# FecR Family Protein and a 66-Residue Minibinder: Questions and Answers on Interface Edits

Target, a FecR family protein from Pseudomonas: MLNSDSALDVRFDEGIRRLHLRRGEVLVTTHADPVVPRRPFVIDLAQGEIEALGTRFSVRLEEGLCQVAVFAHGVELRPQWGAAVRLAAGQQAWFDARGVQRRALVDEDASLWTRGMLVAHDRPLAEVLAELGRYRPGLLRCDPAVAGLRVSGALSLDDTDQALLALERTLPIRITRRTRYWVAVGAP
Starting binder: DRLFDKDGNIIRFNGIEIDYDKEQNAFYVKYKGRPFVFVFPKSASEEEALKAFIKEFKRYLERLEQ

Co-folded model of the target and the binder:
């Protein structure tokens, strides 16, 4: 997931899965690599490299620092001129080319949780469902009858089924699984 | 005002009723007749989720005043 001010280049080949982030912010969710042997997932930055050791983390570039927060499994940070550092889930760090400058637990900076979440401020349900659909396989349909219902809050993207259940409890809607890959959202 | 209890009962915080669902790690809130929903990652503990919820809901309330 990219914000509108990001610059990102993607290069995957047989040996590596590589992203180059020049500015902005990205939320990365990796899936199991079907290629054997497993290809590293690496983000290149001016400050160095970040290798994904797992499935979910965010990277944000600001004022010469790279902020990395890990939500699942882990990453390895490789500053250009500093020692490599591993981060586990629940940890975050700010680093530059010389090394890690600051570390914290993600729970100590609660604002980081929303970077891995869909935030809604009075948004139409259809828009929220379209965004959720980008993080799940298959089809997620919104019946026009409920498309204009308003959503406020924040939804974690690491389990979109839980997000759908929460929406069903909050709004006058019904979620129907027509197949495992076809979910319809309509009136109760 | 009291914080949520271990069984996910309705909690009041600064006069606002909050319903926490432990299995979803989700907060359901009614404020001025409007529903809000906050679903946090399952990897977040109850304490972490509560801290994040309070921070994000306060930000939302500040935006409503604008």
């Amino acid at each position: 997931m990219l914000n509108s001010d990001s610059a990102l280049d993607v290069r995957f080949d047989e040996g590596i899965r590589r992203l180059h982030l020049r500015r902005g912010e990205v939320l990365v969710t990796t899936h199991a690599d079907p290629v054997v042997p497993r290809r590293p997932f690496v983000i290149d930055l001016a400050q160095g490299e970040i290798e994904a050791l797992g499935t979910r983390f965010s990277v944000r570039l600001e004022e010469g620092l790279c902020q990395v927060a890990v939500f699942a499994h882990g990453v390895e940070l490789r500053p250009q001129w500093g020692a490599a550092v591993r981060l586990a889930a629940g940890q975050q760090a700010w680093f530059d080319a010389r090394g890690v400058q600051r570390r914290a637990l993600v729970d100590e900076d609660a604002s980081l949780w929303t970077r891995g979440m869909l935030v809604a401020h009075d948004r139409p349900l259809a828009e929220v469902l379209a965004e959720l659909g980008r993080y799940r396989p298959g089809l997620l349909r919104c019946d026009p009858a409920v498309a204009g219902l308003r959503v406020s809050g924040a939804l974690s993207l690491d389990d979109t089924d839980q997000a759908l259940l929460a929406l069903e409890r909050t709004l006058p809607i019904r979620i129907t699984r027509r197949t495992r890959y076809w979910v319809a959202v309509g009136a109760p | 005002d009291r914080l949520f209890d271990k069984d996910g009962n309705i909690i009041r915080f600064n006069g606002i009723e909050i319903d926490y669902d432990k299995e979803q790690n989700a907060f359901y809130v009614k404020y001025k007749g409007r529903p809000f929903v906050f679903v946090f990652p399952k990897s977040a503990s109850e304490e972490e989720a509560l801290k994040a919820f309070i921070k994000e809901f306060k930000r939302y309330l500040e935006r409503l005043e604008q």

Q: Where on the target does the binder sit?

A: It sits on a surface built from strands and helices. The target's strand residues M117, V119 and H121 lie near a second strand stretch, S152 to S156. Beside them are helix residues Q162, L165, A166, R169 and T170, and another helix supplies A110 and W113. The surface is mostly nonpolar or small, with charge at its edges: acidic D109, D158 and D159, and basic R169.

Q: How does the starting binder hold on?

A: Its fifth strand runs along the target's S152 to S156 strand. Binder V37 and V39 pair with it backbone to backbone, and their side chains rest on target L155. Binder D21 forms a salt bridge with target R169, while A52 and Y60, on the binder's helix, reach W113, H121 and S152.

Q: How are the edits judged?

A: No laboratory measurements stand behind this page; the structures and the effects on binding are all computed predictions. Each mutant is compared with the best design so far, and its edits are kept only if it is predicted to do better.

## N25R + V39A + A52I

Q: Does N25R+V39A+A52I strengthen the binding of the binder to the target?

A: Yes, it is predicted to strengthen binding, and the mutant becomes the best design so far. On strand 4, N25 has no steady contact, whereas R25 forms a salt bridge with target D159 and hydrogen bonds to Q162 through both backbone and side chain. On strand 5, A39 keeps the backbone pairing with A154 and S156, still touches L155 and adds Q162. On the helix, I52 loses A52's contact with W113. The new arginine probably helps because its positive charge meets an acidic residue, but the three edits came together and cannot be credited separately.

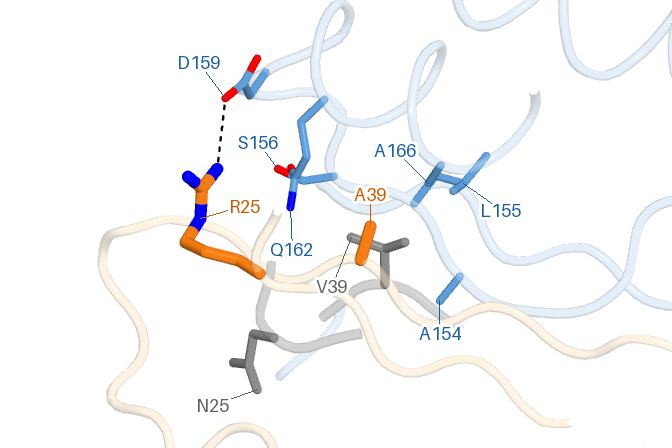
Close-up of V39A and N25R, with the old side chains gray, the new ones orange and target residues A154, L155, S156, D159, Q162 and A166 blue. Only one of the repeated predictions is pictured each time, with dashes for its possible hydrogen bonds; some don't hold up in repeat predictions, and the text doesn't count them.

## D19Q + F36Q + F40Q

Q: Statement: D19Q+F36Q+F40Q would impair recognition of the target. True?

A: True, recognition is predicted to be impaired, and by a large margin; the best design so far stays as it was. Before the edits, D19 on strand 3 forms a salt bridge with target R169, F36 on strand 5 lies against S152 and G153, and the backbone of F40 hydrogen bonds to Q162. The model cannot place the mutant with confidence, so its new contacts cannot be read. A likely reason is that glutamine removes a charge at one position and aromatic, nonpolar surface at two others. Which loss matters most is unknown.

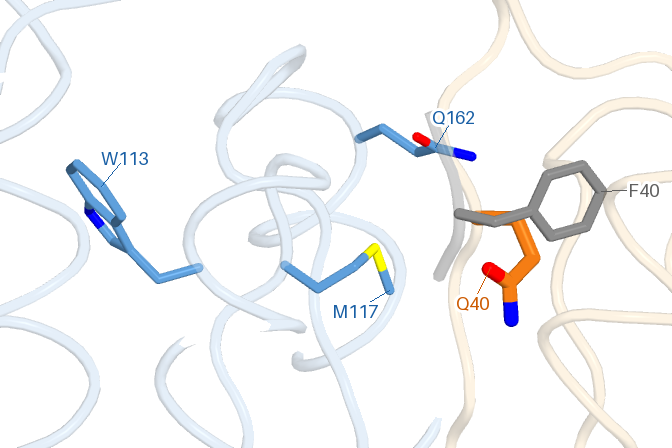
Close-up of F40Q with target residues W113, M117 and Q162.

## D21E + V37K + K55R

Q: Is the interaction with the target likely to be reinforced by D21E+V37K+K55R?

A: No, it is likely undermined, and the predicted drop is large; the edits are not kept. D21 on strand 3 holds target R169 by a salt bridge. V37, in the middle of strand 5, pairs with the backbone of S152 and A154 and tucks its side chain against L155 and T170. K55 on the helix only grazes E108. The mutant has no trustworthy placement to compare. D21E and K55R both keep their charge, so V37K is the natural suspect: it puts a charged side chain where a nonpolar one met L155. That remains an inference, since no edit was tested alone here.

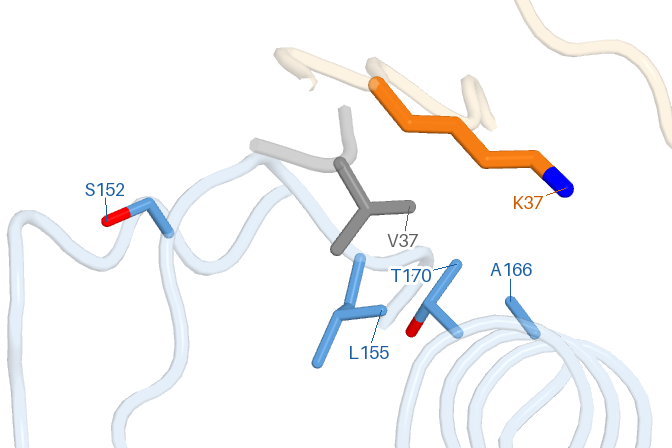
Close-up of V37K with target residues S152, L155, A166 and T170.

## Q24L

Q: Is binding to the target preserved, improved, or reduced following Q24L?

A: Preserved, according to the prediction, so the best design so far keeps Q24. This loop residue hydrogen bonds to target Q162 through its backbone, and L24 does the same. The leucine side chain also gains contact with L165. Elsewhere the model loses the D19 salt bridge with R169, and Y28 and V37 each lose a contact. The new nonpolar contact may simply offset those losses.

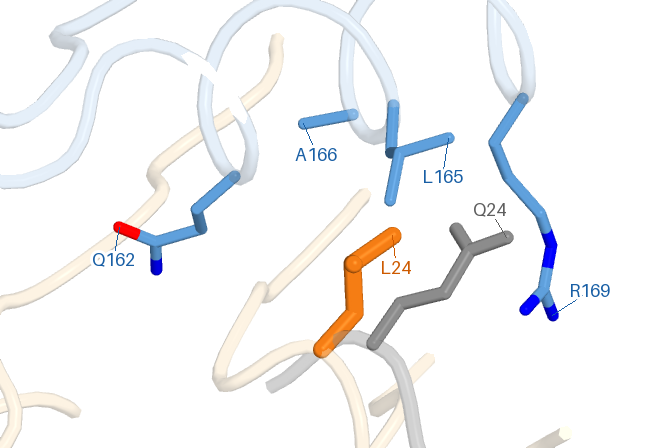
Close-up of Q24L with target residues Q162, L165, A166 and R169.

## Q24V

Q: Does Q24V strengthen the binding of the binder to the target?

A: No, binding is predicted to stay about the same, and Q24 remains. V24 keeps the backbone hydrogen bond to target Q162 and places its side chain against L165 and A166. Two salt bridges disappear from the model, D19 with R169 and R59 with D109. As with leucine, a gain in nonpolar contact may be balanced by lost charge pairing.

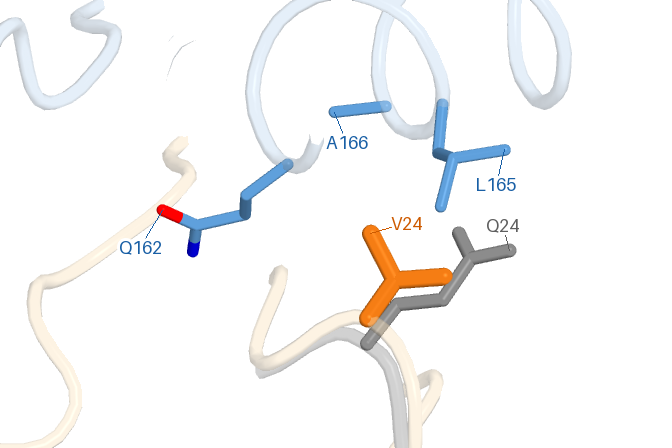
Close-up of Q24V, the old binder laid onto the new pose, with target residues Q162, L165 and A166.

## Q24M

Q: Statement: Q24M would impair recognition of the target. True?

A: Not true; recognition is predicted to hold steady, though with no gain that would replace Q24. M24 retains the backbone hydrogen bond to target Q162, and its side chain settles against Q162 and L165. The extra contact does not translate into a better prediction, and the contacts do not say why.

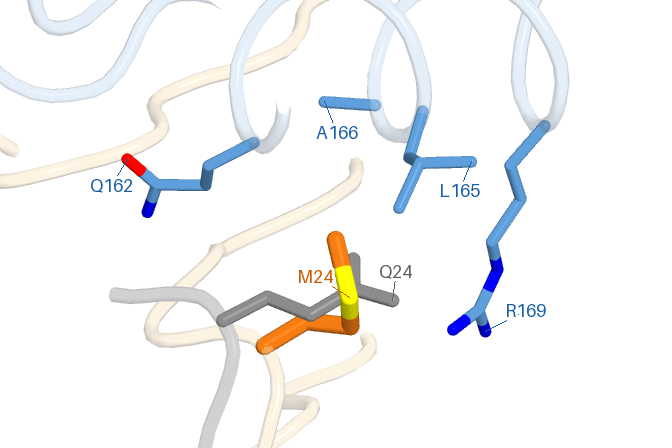
Close-up of Q24M with target residues Q162, L165, A166 and R169.

## D21L + R25H + E48D

Q: Is the interaction with the target likely to be reinforced by D21L+R25H+E48D?

A: No, it is likely undermined, and the best design so far is unchanged. L21 still touches target R169 but cannot form the salt bridge that D21 made. On strand 4, H25 loses the salt bridge with D159 and the hydrogen bonds to Q162, keeping only a light touch on Q162. On the helix, E48 has no steady contact and D48 just brushes W113. Q24 gains side-chain contacts with L165, A166 and R169 but gives up its backbone hydrogen bond. Losing charge pairs at both ends of the site probably hurts, though the share of each edit is not separable.

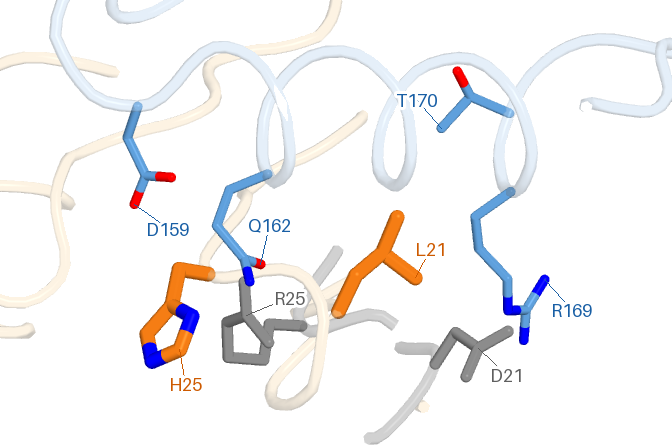
Close-up of R25H and D21L with target residues D159, Q162, R169 and T170.

## R25L

Q: Is binding to the target preserved, improved, or reduced following R25L?

A: Reduced, and the predicted loss is large, so R25 stays. This edit stands alone, which makes it informative. R25 forms a salt bridge with target D159 and hydrogen bonds to Q162; L25 has no steady contact with the target at all. A few nonpolar contacts appear elsewhere, such as F40 with M117, without rescuing the design. The likely reason is that uncharged leucine cannot answer the acidic D159.

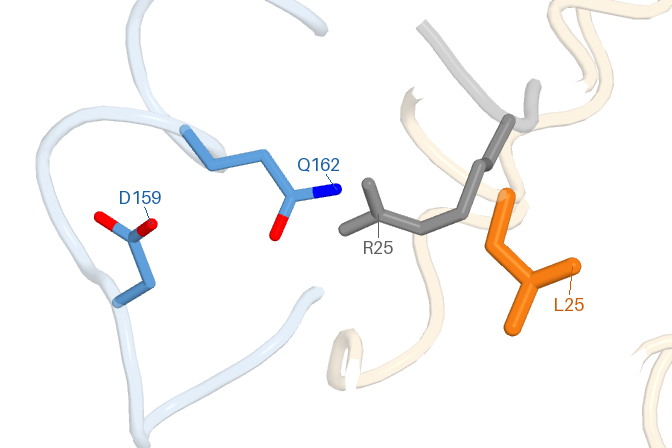
Close-up of R25L with target residues D159 and Q162.

## V37H + F38R

Q: Does V37H+F38R strengthen the binding of the binder to the target?

A: No, binding is predicted to get much weaker, and neither edit is kept. Both residues are on strand 5. V37 pairs with the backbone of target S152 and A154 and covers L155 and T170, while its neighbor F38 covers M117 and A154. With H37 and R38 the model gives no reliable placement. Polar or charged side chains probably suit these nonpolar neighbors poorly, but the pair cannot be split.

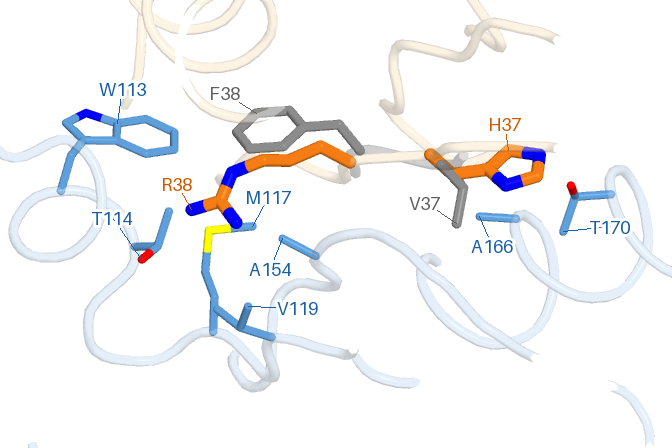
Close-up of V37H and F38R, the mutant laid onto the earlier design's pose, with target residues W113, T114, M117, V119, A154, A166 and T170.

## Y60F

Q: Statement: Y60F would impair recognition of the target. True?

A: Not true; recognition is predicted to improve, and F60 is carried forward in the new best design so far. On the helix, Y60 lies against target S152, and F60 lies against it too. The edit removes only a hydroxyl, which shows no steady hydrogen bond to the target in the design being edited. Shedding a polar group that lacks a partner may be the benefit. V37 also gains contact with A166.

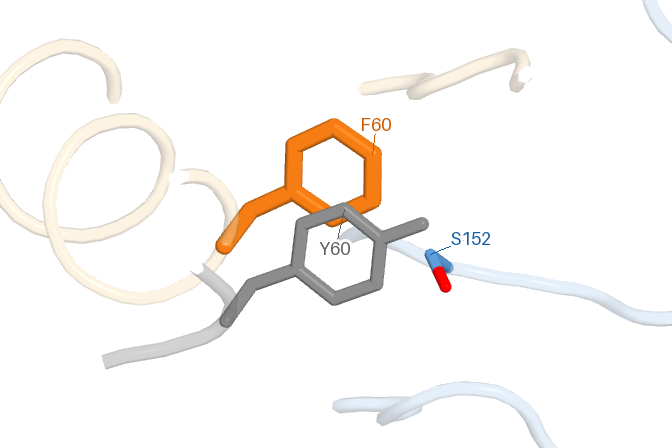
Close-up of Y60F with target residue S152.

## K55T

Q: Is the interaction with the target likely to be reinforced by K55T?

A: No, it is likely left as is, and K55 stays. This helix residue only skims target E108, and T55 does no more. Losing the positive charge has little predicted effect, probably because the lysine has no firm contact to lose.

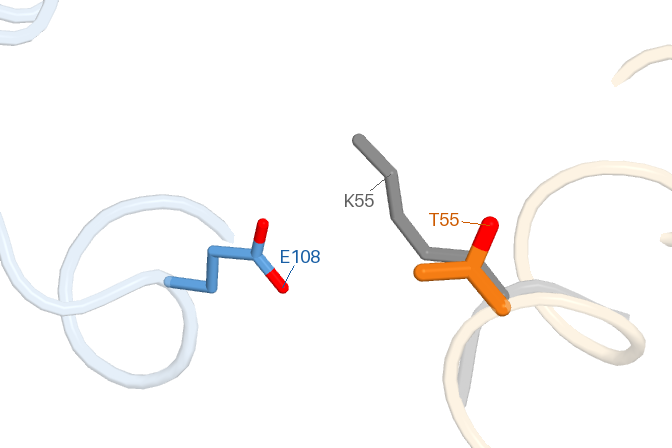
Close-up of K55T with target residue E108.

## V37I + F40M + F60L

Q: Is binding to the target preserved, improved, or reduced following V37I+F40M+F60L?

A: Reduced, by the prediction, so all three edits are dropped. I37 keeps V37's backbone pairing with target S152 and A154 and adds a touch on L167. M40 keeps the backbone hydrogen bond to Q162. L60 gives up F60's contact with S152 for faint ones with A120, H121 and G153. Two aromatic rings are gone, which may be the cost, but the trio does not show which edit is responsible.

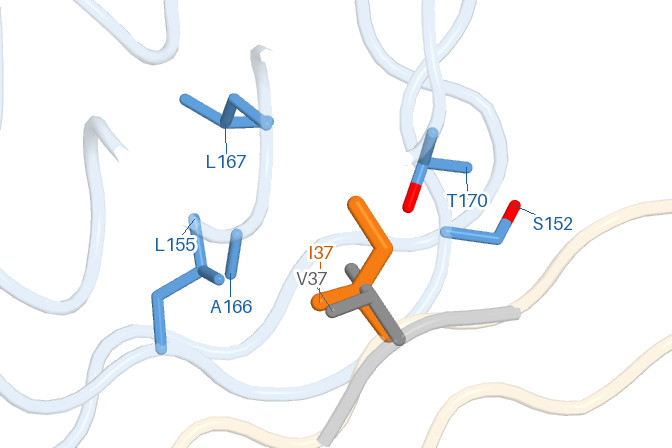
Close-up of V37I with target residues S152, L155, A166, L167 and T170.

## F40Y + E65D

Q: Does F40Y+E65D strengthen the binding of the binder to the target?

A: Yes, it is predicted to strengthen binding, and both edits enter the best design so far. At position 40 on strand 5, the backbone hydrogen bond to target Q162 is the same with either residue. At position 65 on the helix, neither glutamate nor aspartate has a steady contact. R59 even loses a hydrogen bond to H121. The listed contacts therefore do not explain the gain, and the two edits cannot be told apart.

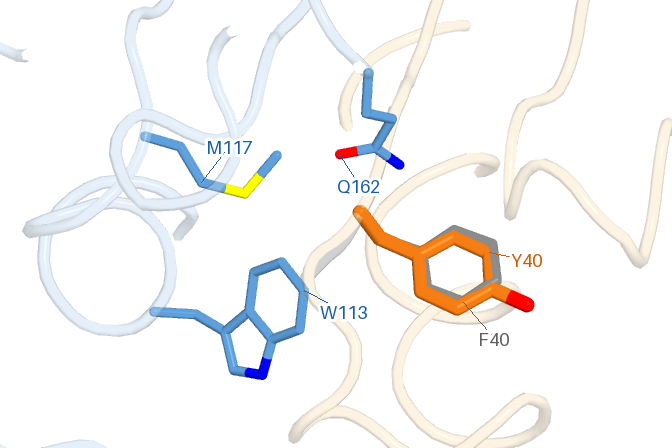
Close-up of F40Y, the old binder laid onto the new pose, with target residues W113, M117 and Q162.

## R25H + Y40V

Q: Statement: R25H+Y40V would impair recognition of the target. True?

A: True, recognition is predicted to be badly impaired, and R25 and Y40 remain. H25 keeps the backbone hydrogen bond to target Q162 but loses the salt bridge with D159. V40 also keeps its backbone hydrogen bond to Q162, though the aromatic ring is gone. The lost charge pair is a plausible cause, in line with the single edit R25L, but Y40V may contribute.

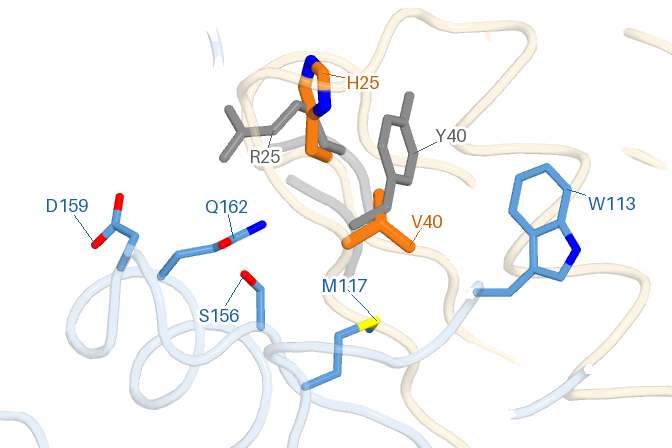
Close-up of Y40V and R25H with target residues W113, M117, S156, D159 and Q162.

## E48Y + R59N

Q: Is the interaction with the target likely to be reinforced by E48Y+R59N?

A: No, it is likely undermined, and the best design so far holds its place. Both positions are on the helix. R59 forms a salt bridge with target D109, and N59 has no steady contact. E48 makes none to begin with, and Y48 only brushes L112. Swapping a charged side chain for a neutral one opposite an acidic residue is the likelier cause, though the edits were not separated.

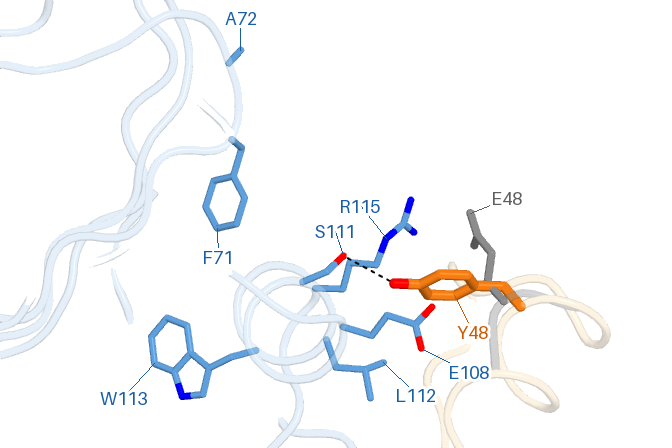
Close-up of E48Y with target residues F71, A72, E108, S111, L112, W113 and R115.

## F36L + E56V

Q: Is binding to the target preserved, improved, or reduced following F36L+E56V?

A: Reduced, by the prediction, so F36 and E56 are kept. On strand 5, L36 touches the same target residues as F36, S152 and G153. On the helix, E56 has only light contact with A110, V119 and H121, while V56 settles against G153. R59 gains a hydrogen bond to H121. On paper the contacts look no poorer, so they do not explain the loss; the missing aromatic ring is one possibility.

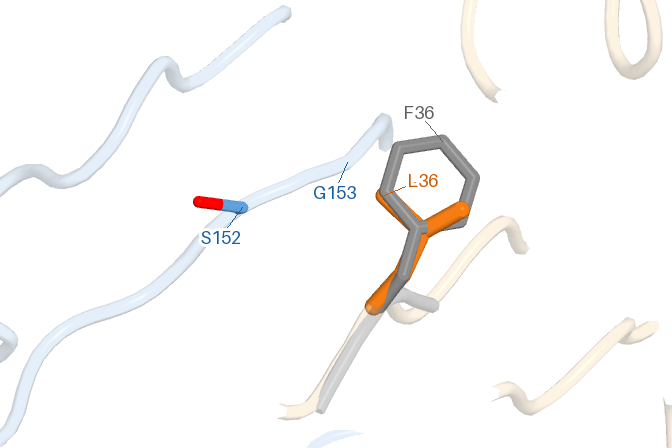
Close-up of F36L with target residues S152 and G153.

## Q24L + Y28V + F38V

Q: Does Q24L+Y28V+F38V strengthen the binding of the binder to the target?

A: No, binding is predicted to stay about the same, and none of the three edits is adopted. L24 keeps the backbone hydrogen bond to target Q162 and adds side-chain contact with Q162, L165 and A166. V28 on strand 4 trades A166 and R169 for T170. V38 on strand 5 has only a faint hold on M117 and A154. The smaller side chains lose some contact, which the leucine and small gains elsewhere may offset.

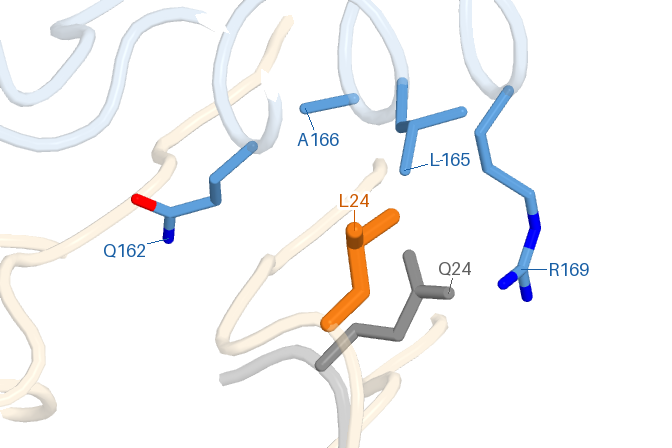
Close-up of Q24L with target residues Q162, L165, A166 and R169.

## The final design

Q: Which design ends up as the best?

A: The mutant that brought in F40Y+E65D. It carries N25R, V39A, A52I, Y60F, F40Y and E65D, and is predicted to bind far better than the starting binder, with a confidently modelled interface. Whether it binds in reality is unknown.

Final binder: DRLFDKDGNIIRFNGIEIDYDKEQRAFYVKYKGRPFVFAYPKSASEEEALKIFIKEFKRFLERLDQ

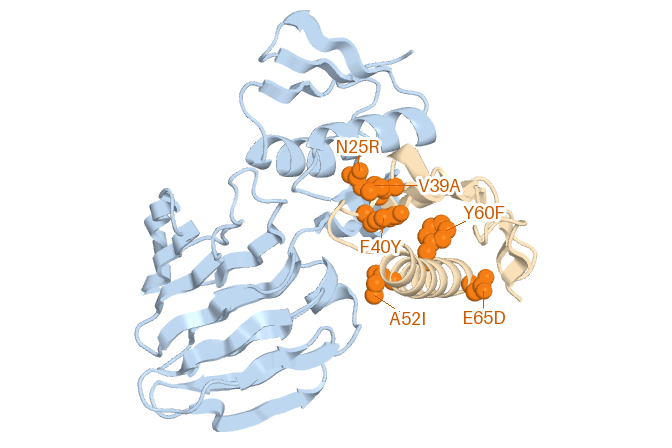
The whole final complex, target pale blue and binder pale orange, with the side chains that differ from the start shown as orange spheres.

## What this target wants from a binder

Q: Which positions carry the interface, and what does each need?

A: The predictions favor a positive charge at binder position 25, facing target D159. This is the best supported lesson: leucine alone costs a great deal, and histidine appears only in mutants that lose. Strand 5 forms the core. Position 37 pairs with the target's strand and favors a small nonpolar side chain such as valine; lysine and histidine each appear in mutants that fail badly, and isoleucine in a milder loss. Aromatic residues are favored at 36 and 40, although every replacement there came with other edits. On the helix, phenylalanine at 60 beats tyrosine in a direct test. R59 opposite D109, and D19 and D21 opposite R169, look worth keeping, with less certainty.

Q: Where is there freedom, and what is best avoided?

A: Position 24 accepts glutamine, leucine, valine or methionine about equally, as its backbone makes the lasting hydrogen bond. Position 55 tolerates threonine. Valine at 28 and 38 is tolerated in the one mutant that combined them with Q24L. The predictions advise against placing charged or strongly polar side chains along the nonpolar middle of strand 5, and against removing charges that face an opposite charge on the target. They also caution that more contacts do not always mean stronger predicted binding.